# Nanobody variants against a DUF7768 domain-containing protein

Target, a DUF7768 domain-containing protein from Bacillota (possibly a single domain of it): MMKRVYVCAPLGGNIEENLKKVKTYTAYALRCGTAPVVPHFYAECLDDNDPKDREIGLAAGMSLLWLCDEIWTFGDTVTDGMRAELKFCKNLNIRTRHITEKEIQNVLGGKTL

Starting nanobody (VHH): DVQLVESGGGLVQAGGSLRLSCAASGFIFSDADLYWGRQAPGKGREWVSDIIELINIKYYASSVKGRFTISRDNAKNTLYLQMNNLKPEDTALYYCVKLDLLIGFNPRKVWGQGTQVTVSS

Folding the sequences together gives this model.
């Protein structure tokens, strides 16, 4: 059975730049033979600057996180949202891993987007 | 009854070093989400460094990466920040922050009183 992997990465702040990075993280997860769950893309369907829409997106992602086999963290920073996701996974014993830029490059070989 | 008490600040010449401590009480320290922040005169609060033990990763703001080292001693209920090669731009009130993640995605933050770091040129 293909592992379902929740992509845990920054979105808030520079949303456009962060979504580009998230596409790379998603490609990495796909190339690793996983089924990535990437709620960051809900930001293209909602107004993330509206607090209600942001809460809707985060709640939807958290509902899917419960169904994932692992959570993978990416990037050089950790946000409050990421901490909440990691705490949730710790409490449910969902395996957590941090994926480094070196690991991404080893699999993608400089391919992006 | 959460208490966060920072210490170790002071006046130091540029290029110097300081080690900050945050002594914590009133909660289970090993389960707590704590990080270092700072506030320079006339500026907003800035996140500085975080350590996420679950994944064994230390995080740093780009302005301090390579110069600052965060560490955590669960036996002493203390969070540390070793600051090397200090610059005048590092002058700020430094404080530890506890996140209360029980309330959704808008966590409550508890701030310590802070310890002043002043770096002279």
């Amino acid at each position: 059975m293909m592992k379902r992997v929740y992509v845990c990465a920054p979105l808030g702040g520079n949303i456009e730049e962060n979504l580009k990075k998230v596409k790379t993280y998603t490609a990495y997860a796909l190339r690793c033979g996983t089924a990535p769950v990437v709620p960051h893309f809900y930001a293209e369907c909602l107004d993330d600057n509206d607090p209600k829409d942001r809460e809707i997106g985060l709640a939807a992602g958290m509902s899917l996180l419960w169904l994932c086999d692992e959570i993978w963290t990416f990037g050089d920073t950790v946000t409050d949202g990421m901490r909440a996701e990691l705490k949730f996974c710790k409490n449910l014993n969902i395996r957590t891993r941090h994926i480094t830029e070196k690991e991404i490059q080893n699999v993608l070989g400089g391919k992006t987007l | 009854d959460v208490q966060l008490v920072e210490s170790g600040g002071g006046l130091v010449q540029a290029g110097g070093s300081l080690r900050l401590s945050c002594a914590a009480s009133g909660f289970i320290f090993s389960d707590a989400d704590l990080y270092w922040g700072r506030q320079a005169p006339g500026k907003g609060r800035e996140w500085v460094s975080d350590i996420i033990e679950l994944i064994n990763i230390k995080y740093y703001a780009s302005s301090v990466k390579g110069r600052f080292t965060i560490s955590r001693d669960n036996a002493k209920n203390t969070l540390y920040l070793q600051m090397n090669n200090l610059k005048p731009e590092d002058t700020a009130l430094y404080y530890c922050v506890k996140l209360d993640l029980l309330i959704g995605f808008n966590p409550r933050k508890v701030w310590g009183q802070g310890t002043q770091v002043t770096v002279s040129s």

The site centres on a target helix carrying D80, R83, A84, K87, F88 and K90. It also takes in L58, A59 and M62 on another helix, the loop from G75 to V78, and strand residues T73 and T96 to H98. In the starting nanobody, CDR1 meets the basic residues of the central helix, CDR2 reaches across the loop and strands, and CDR3 spans both helices.

All structures and binding outcomes described here are computed, not measured. Numbering is sequential along each chain and follows no antibody scheme. Mutations are always in the nanobody, and each round is built on and compared with the running best.

## Round 1: I52W+Y59N

The CDR2 pair I52W+Y59N ranks worse than the start, which remains the running best. Binder I52 lies against target V78 and R83, while binder Y59 covers the target loop from D76 to V78. The mutant cannot be placed reliably on the target. Crowding by tryptophan and loss of the tyrosine ring are both plausible causes.

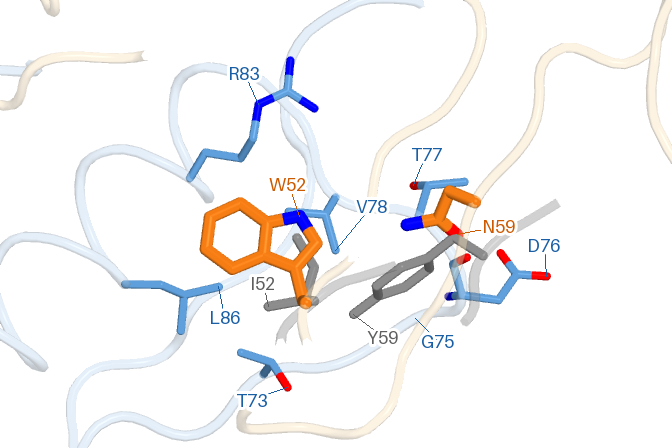
I52W+Y59N near target D76, T77, V78 and R83, with old side chains in gray, new ones in orange and target residues in blue. In every panel, a dashed line is a polar contact in that particular model; the text counts only contacts that most of the models share.

## Round 2: L99W

L99W, in CDR3, is a predicted gain and is carried forward. Leucine rests against target D80 and R83. Tryptophan keeps the R83 contact, extends to target A84 and forms a hydrogen bond with D80. Fuller engagement of this helix appears to outweigh the contacts that binder I52 and L101 lose with target V78 and R83, respectively.

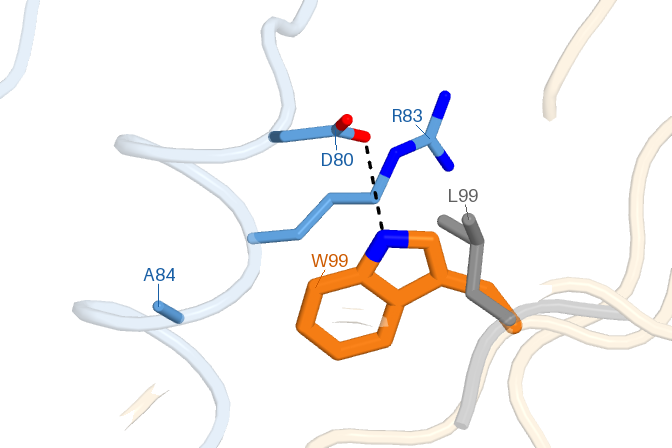
L99W with target D80, R83 and A84.

## Round 3: F105Y+P107I

With F105Y+P107I in CDR3, the modelled interface improves, and both mutations are kept. Either ring at position 105 contacts target M62. Proline at 107 only grazes target D80, whereas isoleucine settles against it. That closer fit may explain the gain, although neither mutation is tested alone.

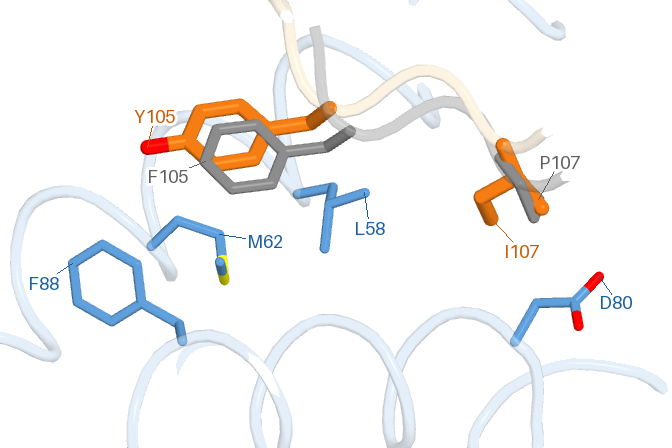
F105Y+P107I among target L58, M62, D80 and F88.

## Round 4: W99F

W99F is predicted to be neutral, so tryptophan stays. Phenylalanine covers the same target residues, D80, R83 and A84, but cannot donate the hydrogen bond to D80. Either that bond contributes little, or its loss is offset by new contacts from binder L101 and Y105 to target F88 and from framework W47 to target V78.

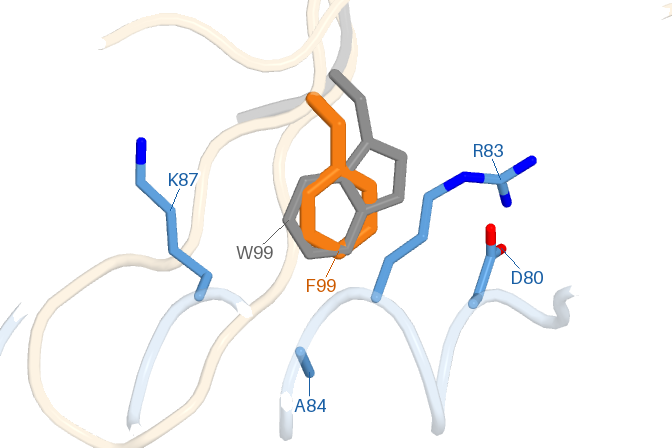
W99F beside target D80, R83, A84 and K87.

## Round 5: D33W+W99P

D33W+W99P is a large predicted loss and is dropped. The mutations remove the salt bridge from CDR1 residue D33 to target K87, along with the ring that covers target D80, R83 and A84. No dependable model of the complex emerges. Proline also restricts the backbone and could distort CDR3, but this round alone cannot assign the damage.

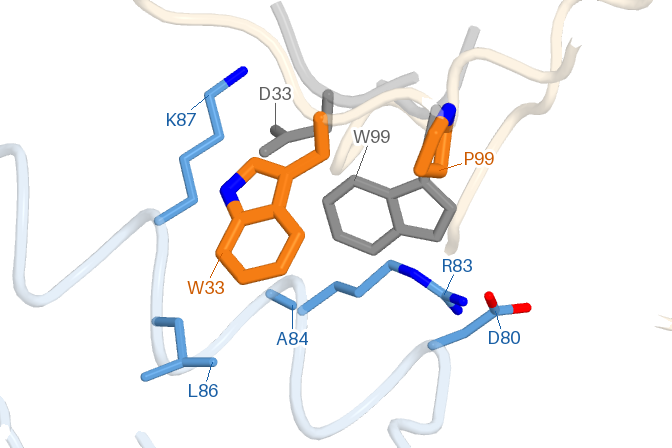
D33W+W99P with target D80, R83, A84 and K87.

## Round 6: I57V

I57V, in CDR2, ranks better and joins the running best. Valine is also branched and hydrophobic, one carbon smaller, and still touches target H98. Elsewhere, binder D33 gains contact with target R83. These small differences do not clearly explain the improvement.

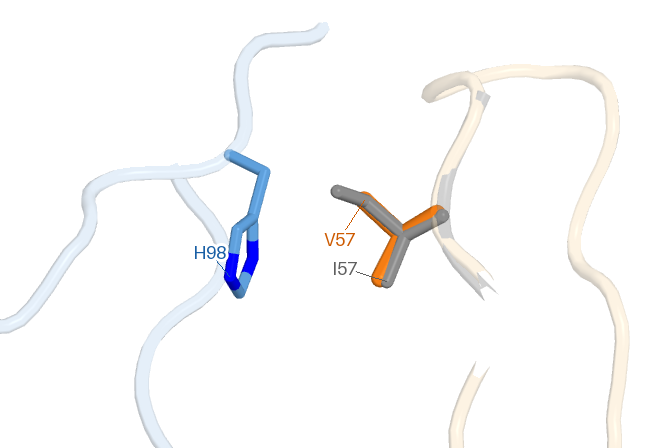
I57V next to target H98.

## Round 7: L54P

L54P is expected to hurt, and leucine is retained. This CDR2 residue nestles among target L86, K90 and T96 and makes a backbone hydrogen bond to T96. Proline holds no lasting contact, and its binder neighbour I55 loses target T73. With its constrained ring and no amide hydrogen, proline probably disrupts the fit of CDR2 along the target strand.

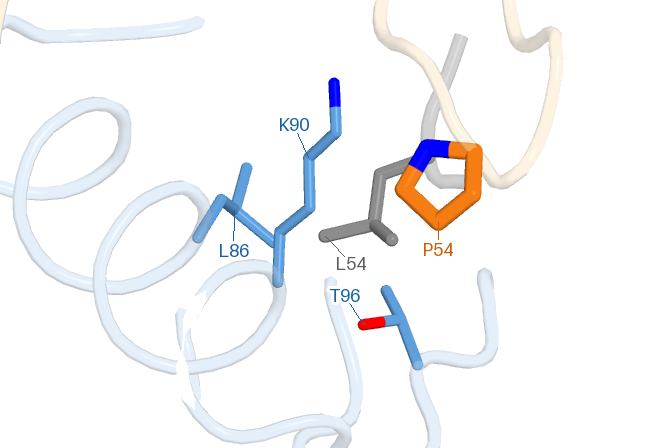
L54P with target L86, K90 and T96.

## Round 8: D33E

D33E leaves the ranking about the same and is not adopted. Aspartate touches target R83 and pairs with K87. The longer glutamate forms salt bridges with both K87 and K90 but leaves R83, while binder W99 loses its packing against target D80. The added charge pairing seems to be an even trade.

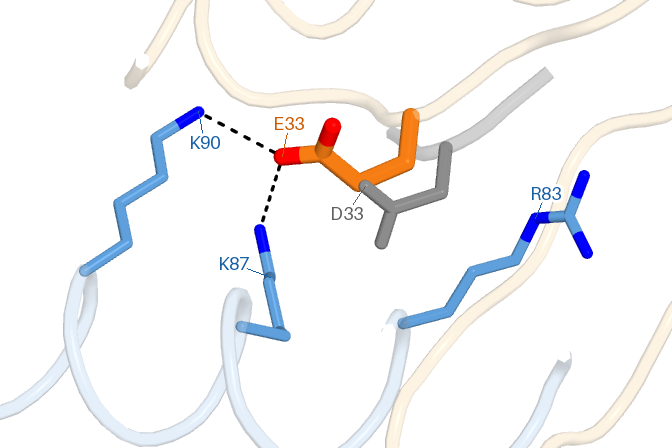
D33E facing target R83, K87 and K90.

## Round 9: Y59D+L101I

Y59D+L101I is predicted to be strongly deleterious and is discarded. In the running best, Y59 lies along the target loop and CDR3 residue L101 touches target A84. The mutant's placement is too uncertain to read contacts from. Aspartate removes an aromatic surface and could repel target D76. Together with round 1, this suggests that Y59 matters, though a second mutation clouds both results.

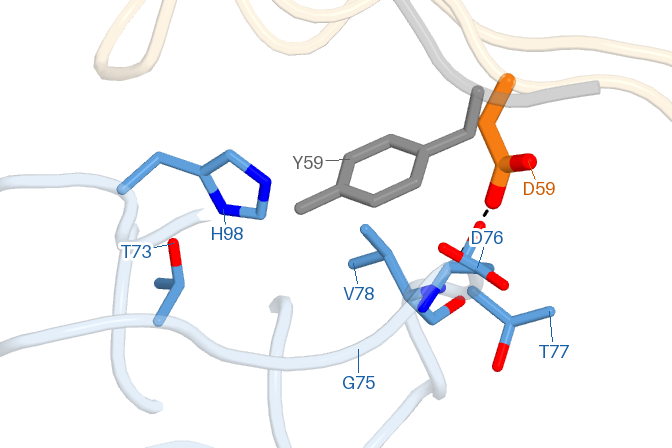
Y59D near target T73, the G75 to V78 loop and H98.

## Round 10: D31G+I55S+Y105I

The modelled interface deteriorates sharply with D31G+I55S+Y105I, which alters every CDR, and none of the mutations is kept. The backbone hydrogen bond from position 31 moves from target K87 to K90. Serine at 55 touches only target T96, giving up isoleucine's contacts with T73, L86 and H98. Isoleucine at 105 keeps target L58 and M62 but loses A59. Reduced nonpolar coverage is a likely cause, but each mutation's share is unknown.

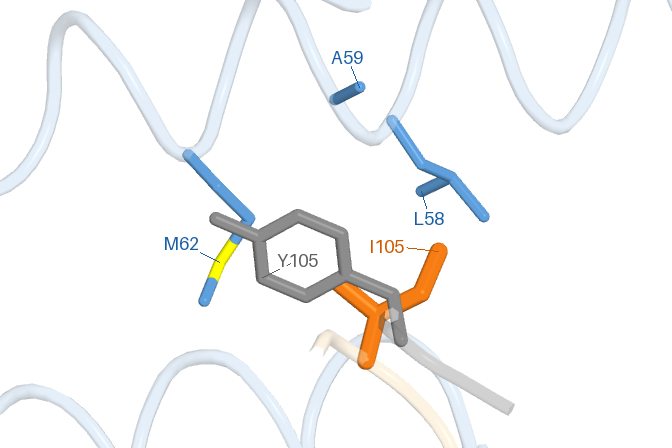
Y105I against target L58, A59 and M62.

## Round 11: D33W

On its own, D33W ranks level with the running best, which stays unchanged. Tryptophan exchanges the salt bridge to target K87 for packing along R83, L86 and K87, and binder D31 loses its backbone hydrogen bond to K87. The broader surface apparently compensates. This tolerance points to W99P as the likelier source of the loss in round 5.

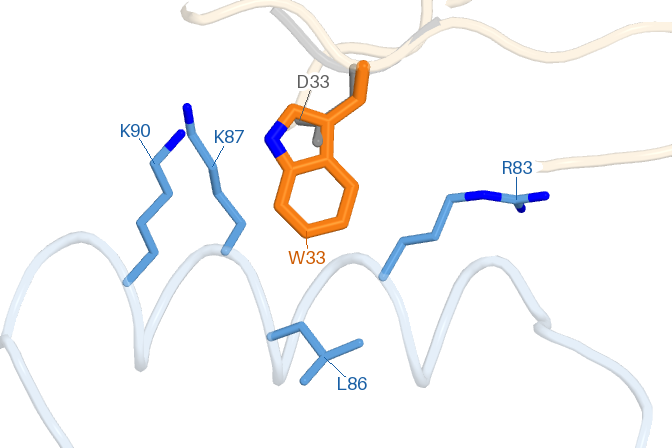
D33W alongside target R83, L86, K87 and K90.

## Round 12: Y105E+I107K+K109H

Y105E+I107K+K109H, all in CDR3, is a predicted loss and is set aside. Binder Y105 covers target L58, A59 and M62, and binder I107 leans on target D80. Neither charged replacement keeps a stable contact. Histidine at 109 reduces a salt bridge with D80 to a hydrogen bond. Glutamate seems poorly suited to the nonpolar patch, and lysine at 107 finds no partner despite the nearby acid.

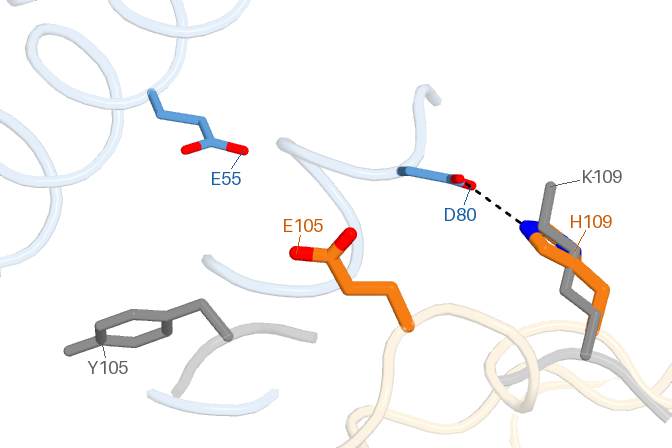
Y105E and K109H with target E55 and D80, the old binder superimposed on the new pose.

## Round 13: L54I+W99Q+Y105F

L54I+W99Q+Y105F is predicted to be beneficial and becomes the running best. Isoleucine at 54 preserves leucine's contacts, including the backbone hydrogen bond to target T96. Glutamine at 99 gives up target A84 but still lies against D80 and R83, and it hydrogen-bonds to both R83 and the D80 backbone. Position 105 returns to phenylalanine, keeping target A59 and M62 and exchanging L58 for F88.

Binder W47 and I52 also gain contacts on the target loop, while binder D33 loses its salt bridge and I55 loses target L86. Well-placed polar bonds may substitute for aromatic bulk at 99, but no single mutation can be credited.

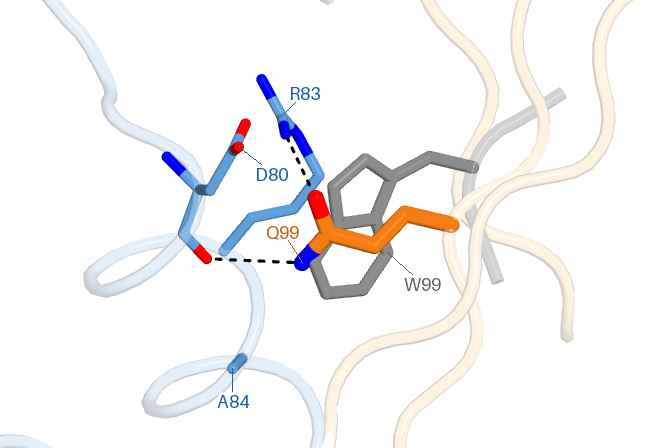
W99Q with target D80, R83 and A84.

## Round 14: A32Q+I52L+Q99D

A32Q+I52L+Q99D ranks far worse and is not carried forward. In CDR1, glutamine at 32 hydrogen-bonds to target K87, which alanine hardly reaches. Leucine at 52 shifts from target V78 to L86. Aspartate at 99 gains a backbone hydrogen bond to K87, but loses glutamine's bonds and puts a negative charge close to target D80. That repulsion is a plausible cause, although contacts also rearrange across CDR1 and CDR2.

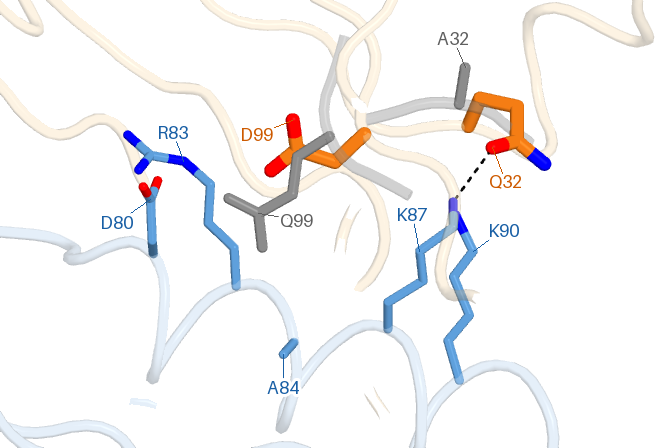
A32Q and Q99D near target D80, R83, K87 and K90.

## Round 15: D31S

D31S makes no appreciable predicted difference, so aspartate remains. Both residues hydrogen-bond to target K87 through the backbone, which probably explains why the side chain's charge is dispensable here.

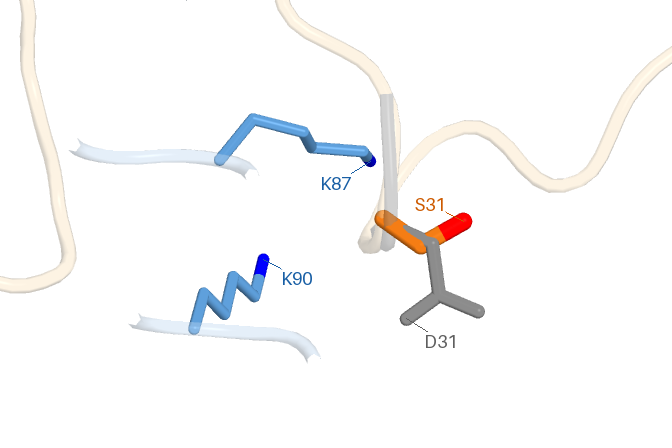
D31S beside target K87 and K90.

## Round 16: I107F

I107F is predicted to be deleterious, and isoleucine stays. Isoleucine fits among target L58, D80 and A84, whereas phenylalanine touches only D80. Binder Q99 also loses its packing on D80, and binder I52 loses target V78. The larger, flat ring appears to suit this space less well than a branched aliphatic chain.

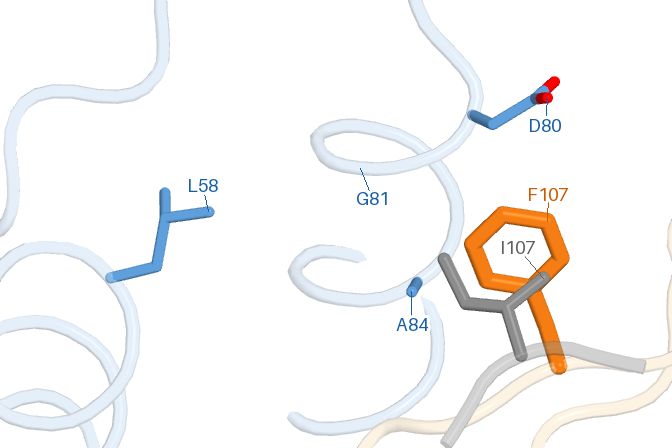
I107F among target L58, D80, G81 and A84.

## Round 17: S30N+D31S+I55R

S30N+D31S+I55R brings a large predicted loss, leaving the running best in place. CDR1 positions 30 and 31 keep their backbone hydrogen bonds to target K90 and K87. Isoleucine at 55 sits on target T73, T96, R97 and H98, but arginine makes no persistent contact. New contacts elsewhere, including a salt bridge from binder E53 to target K90, do not make up for the change. I55R is the likeliest cause, since D31S alone is neutral and S30N preserves its bond.

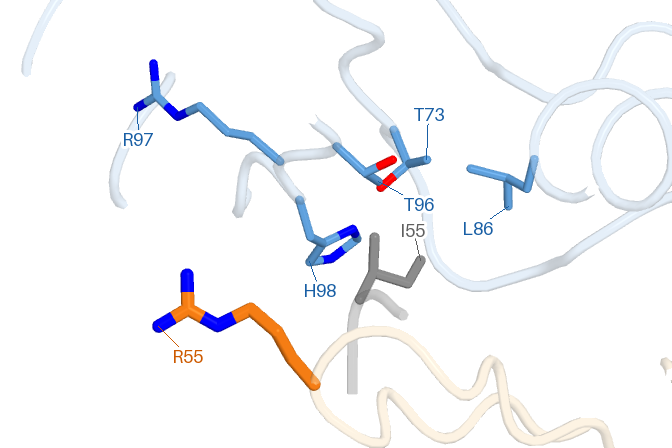
I55R with target T73, L86, T96, R97 and H98.

## Round 18: D33E

D33E, now in the background carrying Q99, is again predicted to be neutral and is not kept. Aspartate here touches only target R83. Glutamate retains that contact, reaches K87 and forms a salt bridge with K90. The added contacts bring no evident advantage, perhaps because pairing charges barely repays the cost of removing their water.

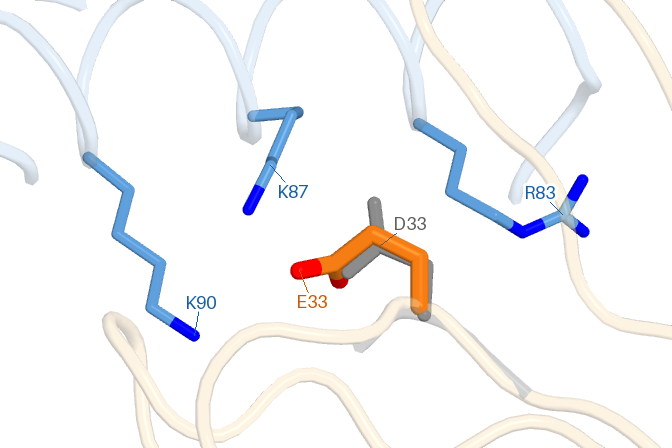
D33E near target R83, K87 and K90.

## The resulting design

The overall best is the design from round 13: DVQLVESGGGLVQAGGSLRLSCAASGFIFSDADLYWGRQAPGKGREWVSDIIEIINVKYYASSVKGRFTISRDNAKNTLYLQMNNLKPEDTALYYCVKQDLLIGFNIRKVWGQGTQVTVSS

It differs from the start by L54I+I57V+L99Q+P107I. It ranks far better than the start, and its interface is predicted with confidence.

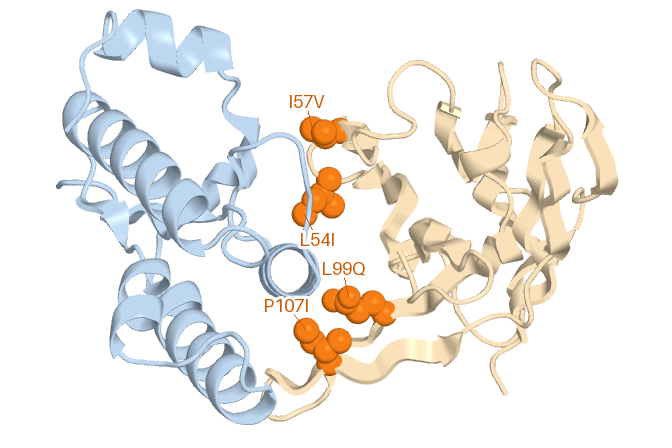
The whole final complex, with the target in pale blue, the binder in pale orange and side chains that differ from the start as orange spheres.

## What this target wants from a binder

At target D80 and R83, the predictions favor an uncharged residue at binder position 99 that engages the helix closely. Tryptophan ranks above leucine, phenylalanine matches tryptophan, and the best design uses a hydrogen-bonding glutamine. Around it, binder D50 pairs with target R83 and binder K109 with target D80.

Hydrophobic contacts are favored across much of the remaining site. In CDR3, that means L101, an aromatic ring at 105 and isoleucine rather than phenylalanine at 107. In CDR2, it means leucine or isoleucine at 54, isoleucine at 55 and valine at 57 along the target strands, with I52, Y59 and framework W47 over the target loop. CDR1 is more permissive: serine at 31 and glutamate or tryptophan at 33 are tolerated without predicted gain.

The predictions argue directly against proline at 54. With less certainty, because the mutations come in combinations, they also disfavor proline or aspartate at 99, serine or arginine at 55, small polar residues at 59, and charges at 105 and 107.